The target is a STAS-like domain-containing protein from Aeromonas.

Target sequence: MKKKIAISELIGRNAISMASGNKLYNEMKYLINEDIHLVIDFTGVEYYASPFFNSSFGLLLKDISIERLKSHVTIDAMNDTGRSLLNLVIDNAITFYKNKDTITKIISDHQE

Starting nanobody, numbered sequentially along the chain: EVQLVESGGGLVQAGGSLRLSCVASGINFWIFLMAWYRQPPGNERDWVATIFVSYTKYADSVKGRFTVSRDNAKNTLYLQMNSLEPEDTATYYCWDSDDKIWGQGTLVTVSS

Here is the predicted structure of the unmutated complex.
């Protein structure tokens, strides 16, 4: 099943704070654990910063695989700044939470 | 629907350089795991390089000569090929591991 999360309704125009990120984290963790596909809509969001992404997508990667995150999350209307920050946060979270052997295995498993 | 379009192939003399591009469209919010493969004339498709977020891995035959990179804001994967050899002659394909999608390929011919 799919559920839409309108970021502007959840936190307003500013996707910048840890507190805002934690609100999104709590919604995502619950719904992904229930095997629900999320459409996260950034329409109306004007400002982005790393603390928001670190405390939402970054923190989620502590317990949920990258594969599961990608299969359960679709992002709409995020601008280029948001995408660049999210990608950086995901890279840092992988480095912080996943060990080198796990990363090497992921790459090797997808070479075929 | 995800689509991959490669470009940048052509004829180059041995020792020369080329940069290939692969533009992805219809993707969610990040290019998760992508790779370059190549198919020499009359042969099977061989793995060349993989990029996973910021982590890279290369086939032994291209290490030190080829560099894979990407620009996530433009959803574009690059392959910088230096010190090209006639054995590098092949059709080069971009691979999106998440969606299991190949590009159409771009032909690289290296003359001696």
């Amino acid at each position: 099943m799919k559920k839409k999360i309108a970021i502007s309704e959840l936190i307003g125009r500013n996707a910048i704070s840890m507190a805002s990120g934690n609100k999104l984290y709590n919604e995502m963790k619950y719904l992904i654990n229930e095997d629900i596909h999320l459409v996260i809509d950034f329409t109306g969001v004007e400002y982005y910063a790393s603390p928001f992404f670190n405390s939402s997508f970054g923190l989620l990667l502590k317990d949920i695989s990258i594969e599961r995150l990608k299969s359960h999350v679709t992002i709409d209307a995020m601008n280029d700044t948001g995408r660049s920050l999210l990608n950086l946060v995901i890279d840092n979270a992988i480095t912080f939470y996943k060990n080198k052997d796990t990363i090497t295995k992921i790459i090797s498993d997808h070479q075929e | 629907e995800v689509q991959l379009v490669e470009s940048g192939g052509g004829l180059v003399q041995a020792g020369g350089s080329l940069r290939l591009s692969c533009v992805a469209s219809g993707i969610n919010f990040w290019i998760f795991l992508m790779a370059w493969y190549r198919q020499p004339p009359g042969n099977e498709r061989d793995w060349v390089a993989t990029i996973f977020v910021s982590y890279t891995k290369y086939a032994d035959s291209v290490k030190g000569r080829f560099t894979v990179s990407r620009d996530n804001a433009k959803n574009t994967l690059y392959l910088q090929m230096n010190s090209l050899e006639p054995e590098d002659t092949a059709t080069y394909y971009c691979w999106d591991s998440d969606d299991k999608i190949w590009g159409q390929g771009t032909l690289v011919t290296v003359s001696s």

All structures and changes in binding are computed predictions, and none has been confirmed by measurement.

## Step 1: F32D/L33F

F32D/L33F leaves the nanobody a predicted binder of about the same quality as the starting design. The mutations replace an aromatic ring with an acid and a leucine with a ring at neighboring CDR1 positions. Neither sequence settles into a reliable position on the target, so there are no contacts to compare. The starting design remains the template, the best design so far and the one on which the next mutations are made.

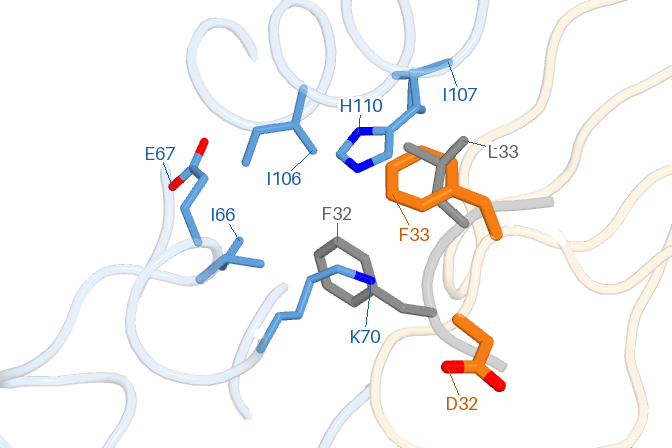
F32D/L33F with target I66, K70, I106, I107 and H110, showing old side chains in gray, new ones in orange and target residues in blue. The close-ups each come from a single predicted structure, whose polar contacts are dashed; some don't hold up in repeat predictions, and the text doesn't count them.

## Step 2: N28G/S54L

The binder carrying N28G/S54L is predicted to underperform the template. It loses an amide side chain in CDR1, and a small hydroxyl side chain in CDR2 becomes a larger, nonpolar one. Again neither design can be placed with confidence, so contacts cannot explain the decline. Both mutations are dropped.

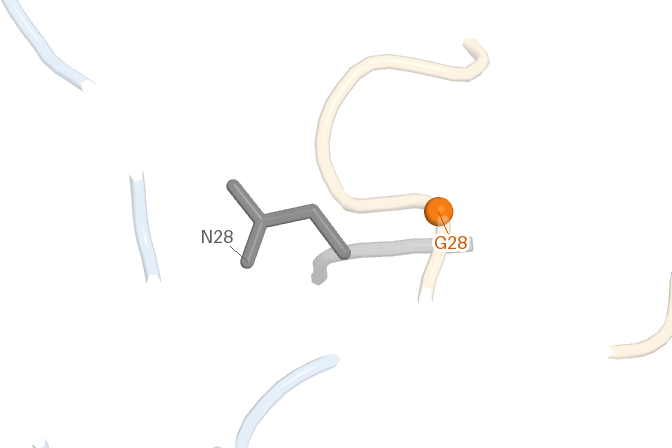
N28G, with the old binder laid onto the new pose and no target residue near enough to draw.

## Step 3: W30F/V53Y

For the W30F/V53Y variant, the modelled interface binds better, and a well-defined complex appears where the template had none. In CDR1, F30 sits among target F57, L69, K70, V73, I75, L86 and I90, a largely hydrophobic pocket built from helix and strand residues. In CDR2, Y53 lies against the helical residues N87, I90, D91 and I94 of the target and forms a hydrogen bond with N87.

A phenyl ring plausibly suits the pocket better than the bulkier indole, while tyrosine offers both reach and a polar tip that valine lacks. The mutations arrive together, so neither can take the credit alone. This variant becomes the template.

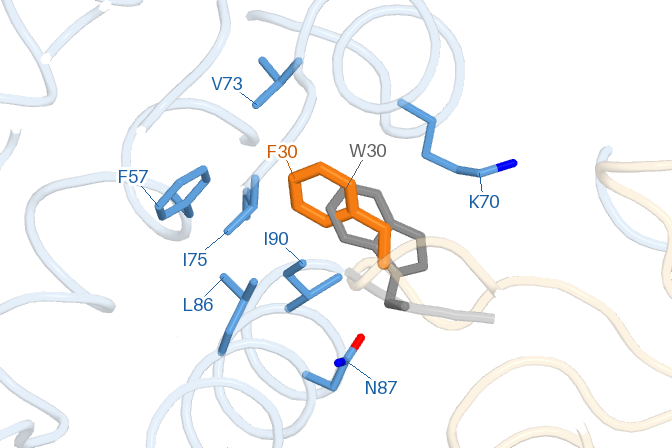
W30F with target F57, K70, V73, I75, L86, N87 and I90.

## Step 4: Y53L

Against the template, Y53L ranks lower in predicted binding. Of the four target residues that Y53 touches, leucine keeps only I94, and the hydrogen bond to N87 disappears. CDR1 contacts also shift: binder F29 loses target M78 and R83, along with its backbone hydrogen bond to N87.

New contacts, including a hydrogen bond from binder N28 to the backbone of target I75, evidently do not compensate. Hydrophobicity alone appears insufficient at this partly polar stretch of helix, and Y53 is kept.

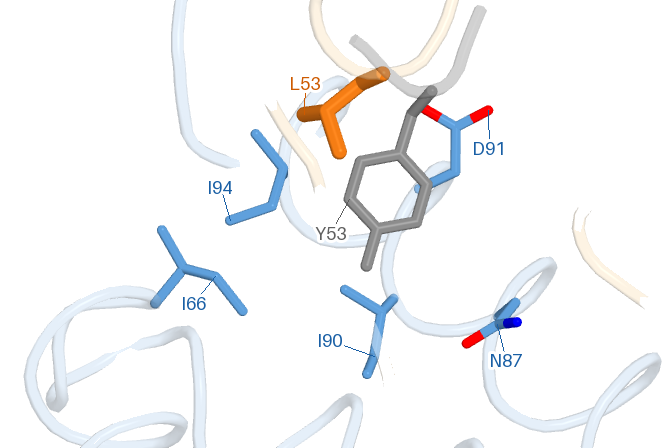
Y53L with target I66, N87, I90, D91 and I94.

## Step 5: Y53K/Y55P

Where Y53K/Y55P is made, predicted affinity falls sharply and the binder no longer has a dependable placement. The template uses both CDR2 tyrosines: Y53 covers the target helix around N87, while Y55 hydrogen-bonds to target T95 and rests against I103.

Lysine could in principle pair with target D91, but it lacks a flat ring. Proline removes the other ring and its hydroxyl, and it restricts the loop backbone. Either change could be responsible, and neither is carried forward.

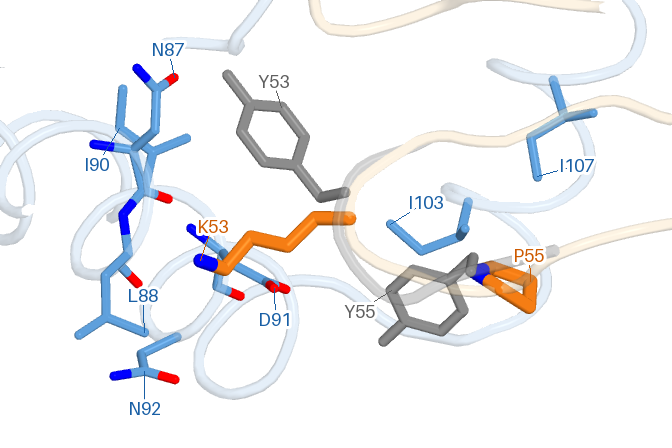
Y53K/Y55P laid onto the earlier design's pose, with target N87, I90, D91, I103 and I107.

## Step 6: F29Y/F32Q

F29Y/F32Q leaves the nanobody a stronger predicted binder. Y29 retains the phenylalanine's contacts with target I75, M78 and R83 and its backbone hydrogen bond to N87. It also adds a hydrogen bond to the backbone of M78, in a target loop. Q32 only grazes target K70, whereas F32 lay against I66, K70 and H110.

Elsewhere, the backbone of binder I31 gains a hydrogen bond to target K70, binder T50 meets I107, and binder F52 trades I103 for I66. Binder Y37 and W95 lose packing near the target's C-terminus. The added hydroxyl is an attractive explanation, since it supplies a polar bond without sacrificing ring contacts, but its effect is not separated from that of F32Q. Both mutations enter the template.

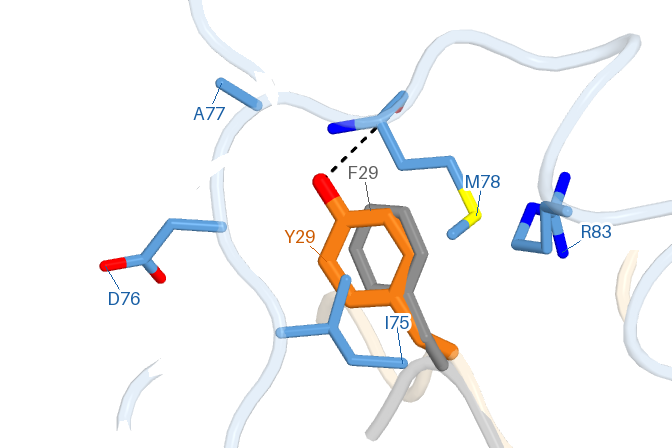
F29Y with target I75, D76, A77, M78 and R83.

## Step 7: L33T

The binder carrying L33T is predicted to outperform the template. At this CDR1 position, leucine rests against target H110, while threonine makes only slight contact with K70 and I106. Binder S97 also loses its hydrogen bond to the H110 backbone.

The contacts do not account for the gain. A smaller, more polar residue may simply be easier to accommodate here. T33 is carried forward in the new template.

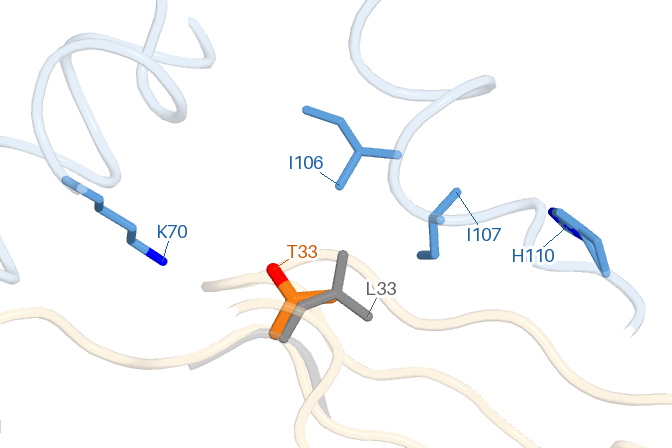
L33T with target K70, I106, I107 and H110.

## Step 8: T33L/Y53H

For the T33L/Y53H variant, the modelled interface binds far worse, and its geometry becomes uncertain. T33L reverses the preceding gain, but earlier templates formed a defined complex with L33, which points toward Y53H as the more disruptive change. Histidine is aromatic and polar, yet it is shorter than tyrosine and may be unable to reach target N87 while covering I90 and I94. The template is unchanged.

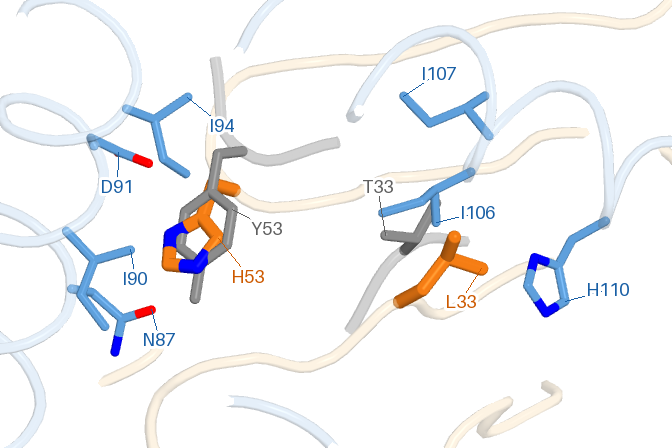
T33L/Y53H with target N87, I90, D91, I94, I106, I107 and H110.

## Step 9: N28D/Y53H

Against the template, N28D/Y53H ranks far lower in predicted binding, with no reliable arrangement of the two proteins. Binder N28 hydrogen-bonds to target R83 through its backbone, an interaction that aspartate could in principle retain. Two variants containing H53 have now lost the defined complex, which strengthens the suspicion against histidine, although it is not tested alone. Neither mutation is kept.

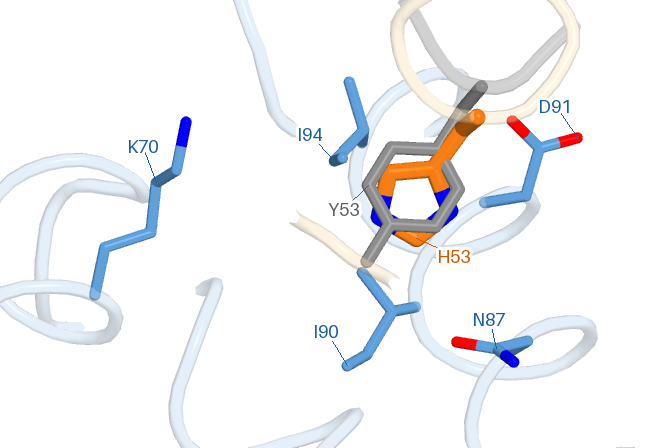
Y53H with target K70, N87, I90, D91 and I94.

## Step 10: I31L/Y53W

Where I31L/Y53W is made, predicted affinity drops steeply and the binder cannot be confidently positioned. In the template, CDR1 residue I31 touches target N87, and its backbone hydrogen-bonds to both K70 and N87. Leucine branches farther from the backbone and could alter that local geometry.

Tryptophan keeps an aromatic surface at position 53, but it is wider and presents its hydrogen-bond donor differently. Both mutations affect partners of target N87, and their effects cannot be separated. I31 and Y53 stay.

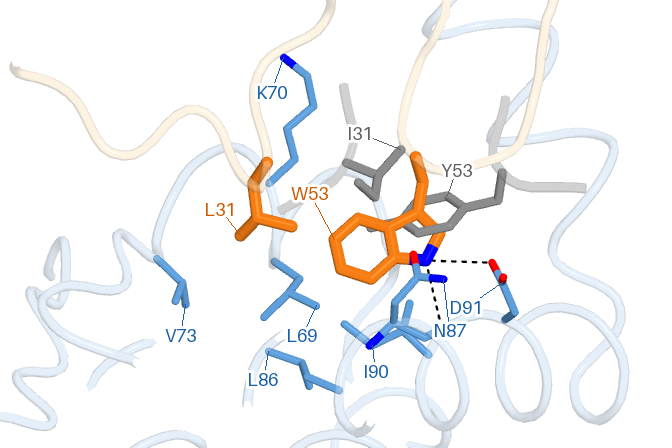
I31L/Y53W with target L69, K70, V73, L86, N87, I90 and D91.

## Step 11: F30L/Y53A

F30L/Y53A leaves the nanobody a much weaker predicted binder. L30 still occupies the hydrophobic pocket, keeping target L69, I75, L86 and I90 and adding F57, but it loses K70 and V73. A53 touches only target D91, giving up N87, I90 and I94.

The CDR1 backbone forms different hydrogen bonds with target I75 and R83, and binder Y29 loses its packing against I75 and its bond to the M78 backbone. Shrinking two aromatic anchors at once probably leaves too little complementary surface, though the share of each is unknown. The template is retained.

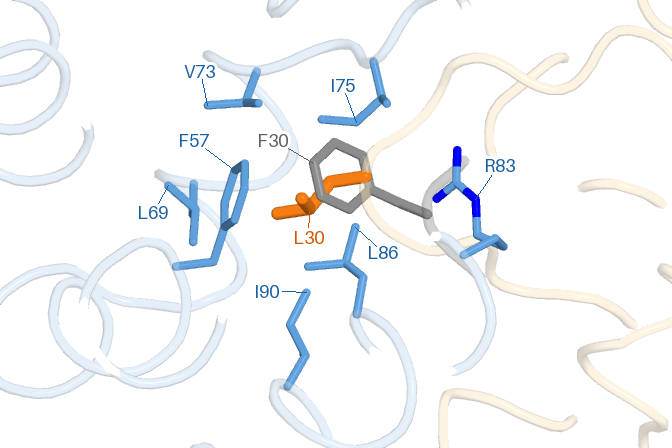
F30L with target F57, L69, V73, I75, R83, L86 and I90.

## Step 12: N28I/F30Y

The binder carrying N28I/F30Y is predicted to fall far short of the template, and no trustworthy complex emerges. Tyrosine would introduce a hydroxyl among target L69, V73, I75, L86 and I90, where it may lack both room and a bonding partner. Isoleucine at position 28 could also disturb the backbone that bonds to target R83. Both explanations remain inferences, and both mutations are dropped.

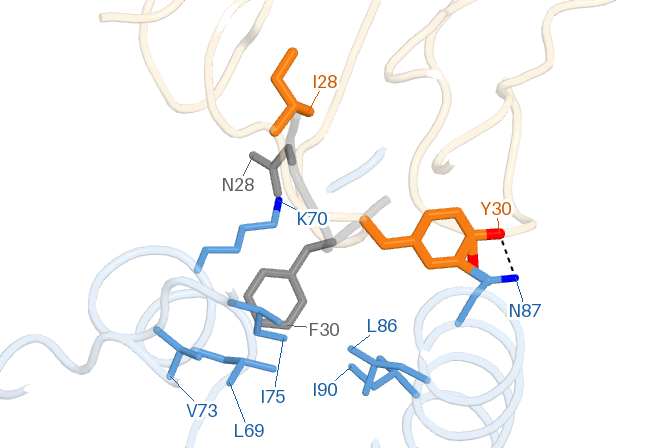
N28I/F30Y with target L69, K70, V73, I75, L86, N87 and I90.

## Step 13: S54N

For the S54N variant, the modelled interface binds far worse. In CDR2, S54 hydrogen-bonds to target D91 through both its side chain and its backbone. Asparagine keeps a side-chain bond and presses against D91, but the backbone bond is lost.

Farther away, binder Y29 loses its bond to the target M78 backbone, while binder F52 gains contact with I103. The larger side chain may hold the loop away from the helix and shift the binder as a whole. S54 is kept.

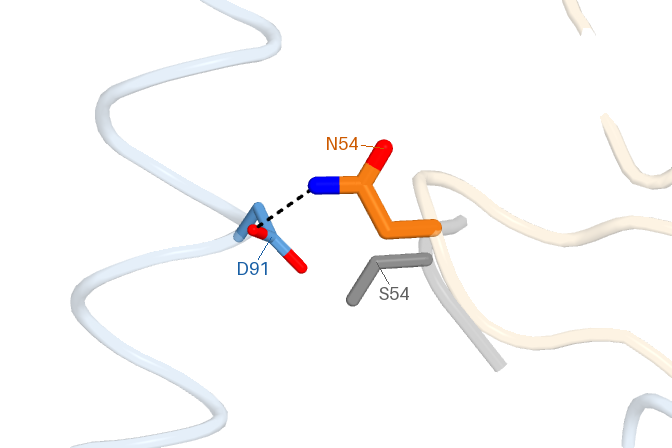
S54N with target D91.

## Step 14: Y29R

Against the template, Y29R ranks far lower in predicted binding. Arginine makes no lasting contact with the target, whereas tyrosine lies against I75, M78 and R83 and forms hydrogen bonds with M78 and N87. Neighboring interactions also go, including the backbone bonds from binder N28 to target R83 and from binder I31 to K70.

Some new packing by binder I31 and T33 does not make up the difference. A flexible, positively charged side chain probably fits poorly beside target R83 and cannot replace the ring. Y29 stays.

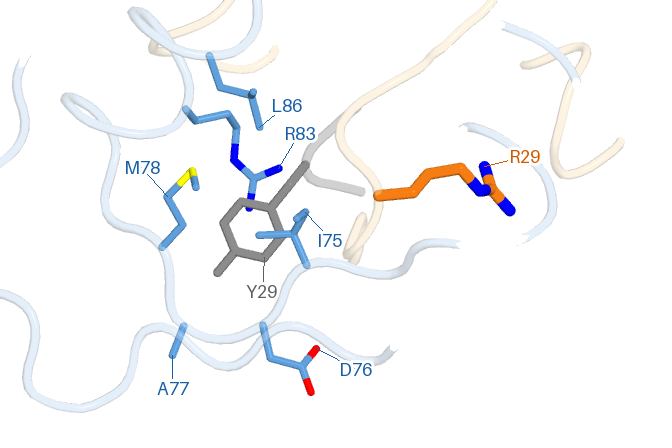
Y29R with target I75, D76, A77, M78, R83 and L86.

## Step 15: S54I

Where S54I is made, predicted affinity declines sharply and the binder's placement becomes unreliable. Isoleucine has no hydroxyl to offer target D91 and would put a branched, nonpolar group beside its carboxylate. Together with S54N, this suggests that the position needs both small size and a hydrogen-bond donor. The template keeps serine.

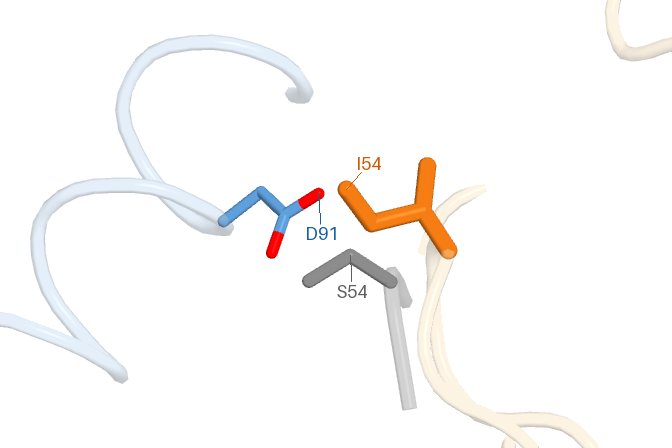
S54I laid onto the earlier design's pose, with target D91.

## Step 16: Y29W

Y29W leaves the nanobody a far weaker predicted binder. Tryptophan touches only target R83, losing I75, M78 and both hydrogen bonds made by Y29. Backbone bonds from binder N28, I31 and S54 to target R83, N87 and D91, respectively, also disappear.

Because phenylalanine and tyrosine both reach I75 and M78, the site appears to suit a single six-membered ring better than an indole. The mutation is not kept.

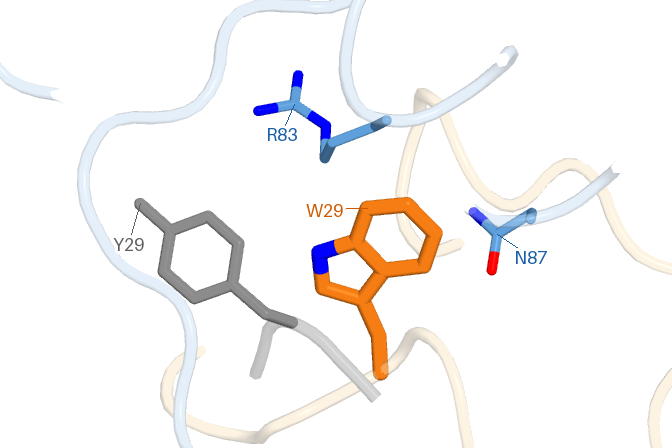
Y29W with target R83 and N87, the old binder laid onto the new pose.

## The resulting design

The best design is the template from step 7, which carries F29Y/W30F/F32Q/L33T/V53Y. It is predicted to bind far better than the starting nanobody, and its interface is modelled with confidence.

Final sequence: EVQLVESGGGLVQAGGSLRLSCVASGINYFIQTMAWYRQPPGNERDWVATIFYSYTKYADSVKGRFTVSRDNAKNTLYLQMNSLEPEDTATYYCWDSDDKIWGQGTLVTVSS

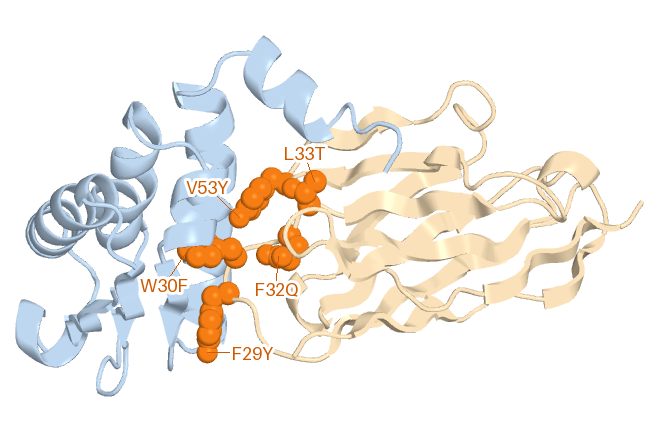
The whole final complex, with the target in pale blue, the binder in pale orange and the side chains that differ from the start as orange spheres.

## What the target favors

The predictions favor an interface carried by CDR1 and CDR2 and anchored by three aromatic side chains. Binder F30 fills the hydrophobic pocket around target L69, V73, I75, L86 and I90. Binder Y29 covers target I75, M78 and R83 and bonds to the M78 backbone. Binder Y53 spans the target helix from N87 to I94 and bonds to N87. Next to it, position 54 favors a small serine that bonds twice to target D91.

Backbone hydrogen bonds from binder residues 28, 29 and 31 to target R83, N87 and K70 support these anchors, so the shape of CDR1 appears worth preserving. Binder F52, Y55 and K57 extend the interface toward target I103, I106 and I107, and binder D98 forms a salt bridge with K70, though none is tested alone. At positions 32 and 33, the best design has polar residues that make little contact.

The predictions argue against arginine or tryptophan at position 29, larger side chains at 54 and leucine at 53. Other replacements for Y53, and all alternatives to F30, also fare worse, but only in combination with a second change. Across the anchors, ring shape and the placement of polar groups appear to matter more than added bulk or hydrophobicity.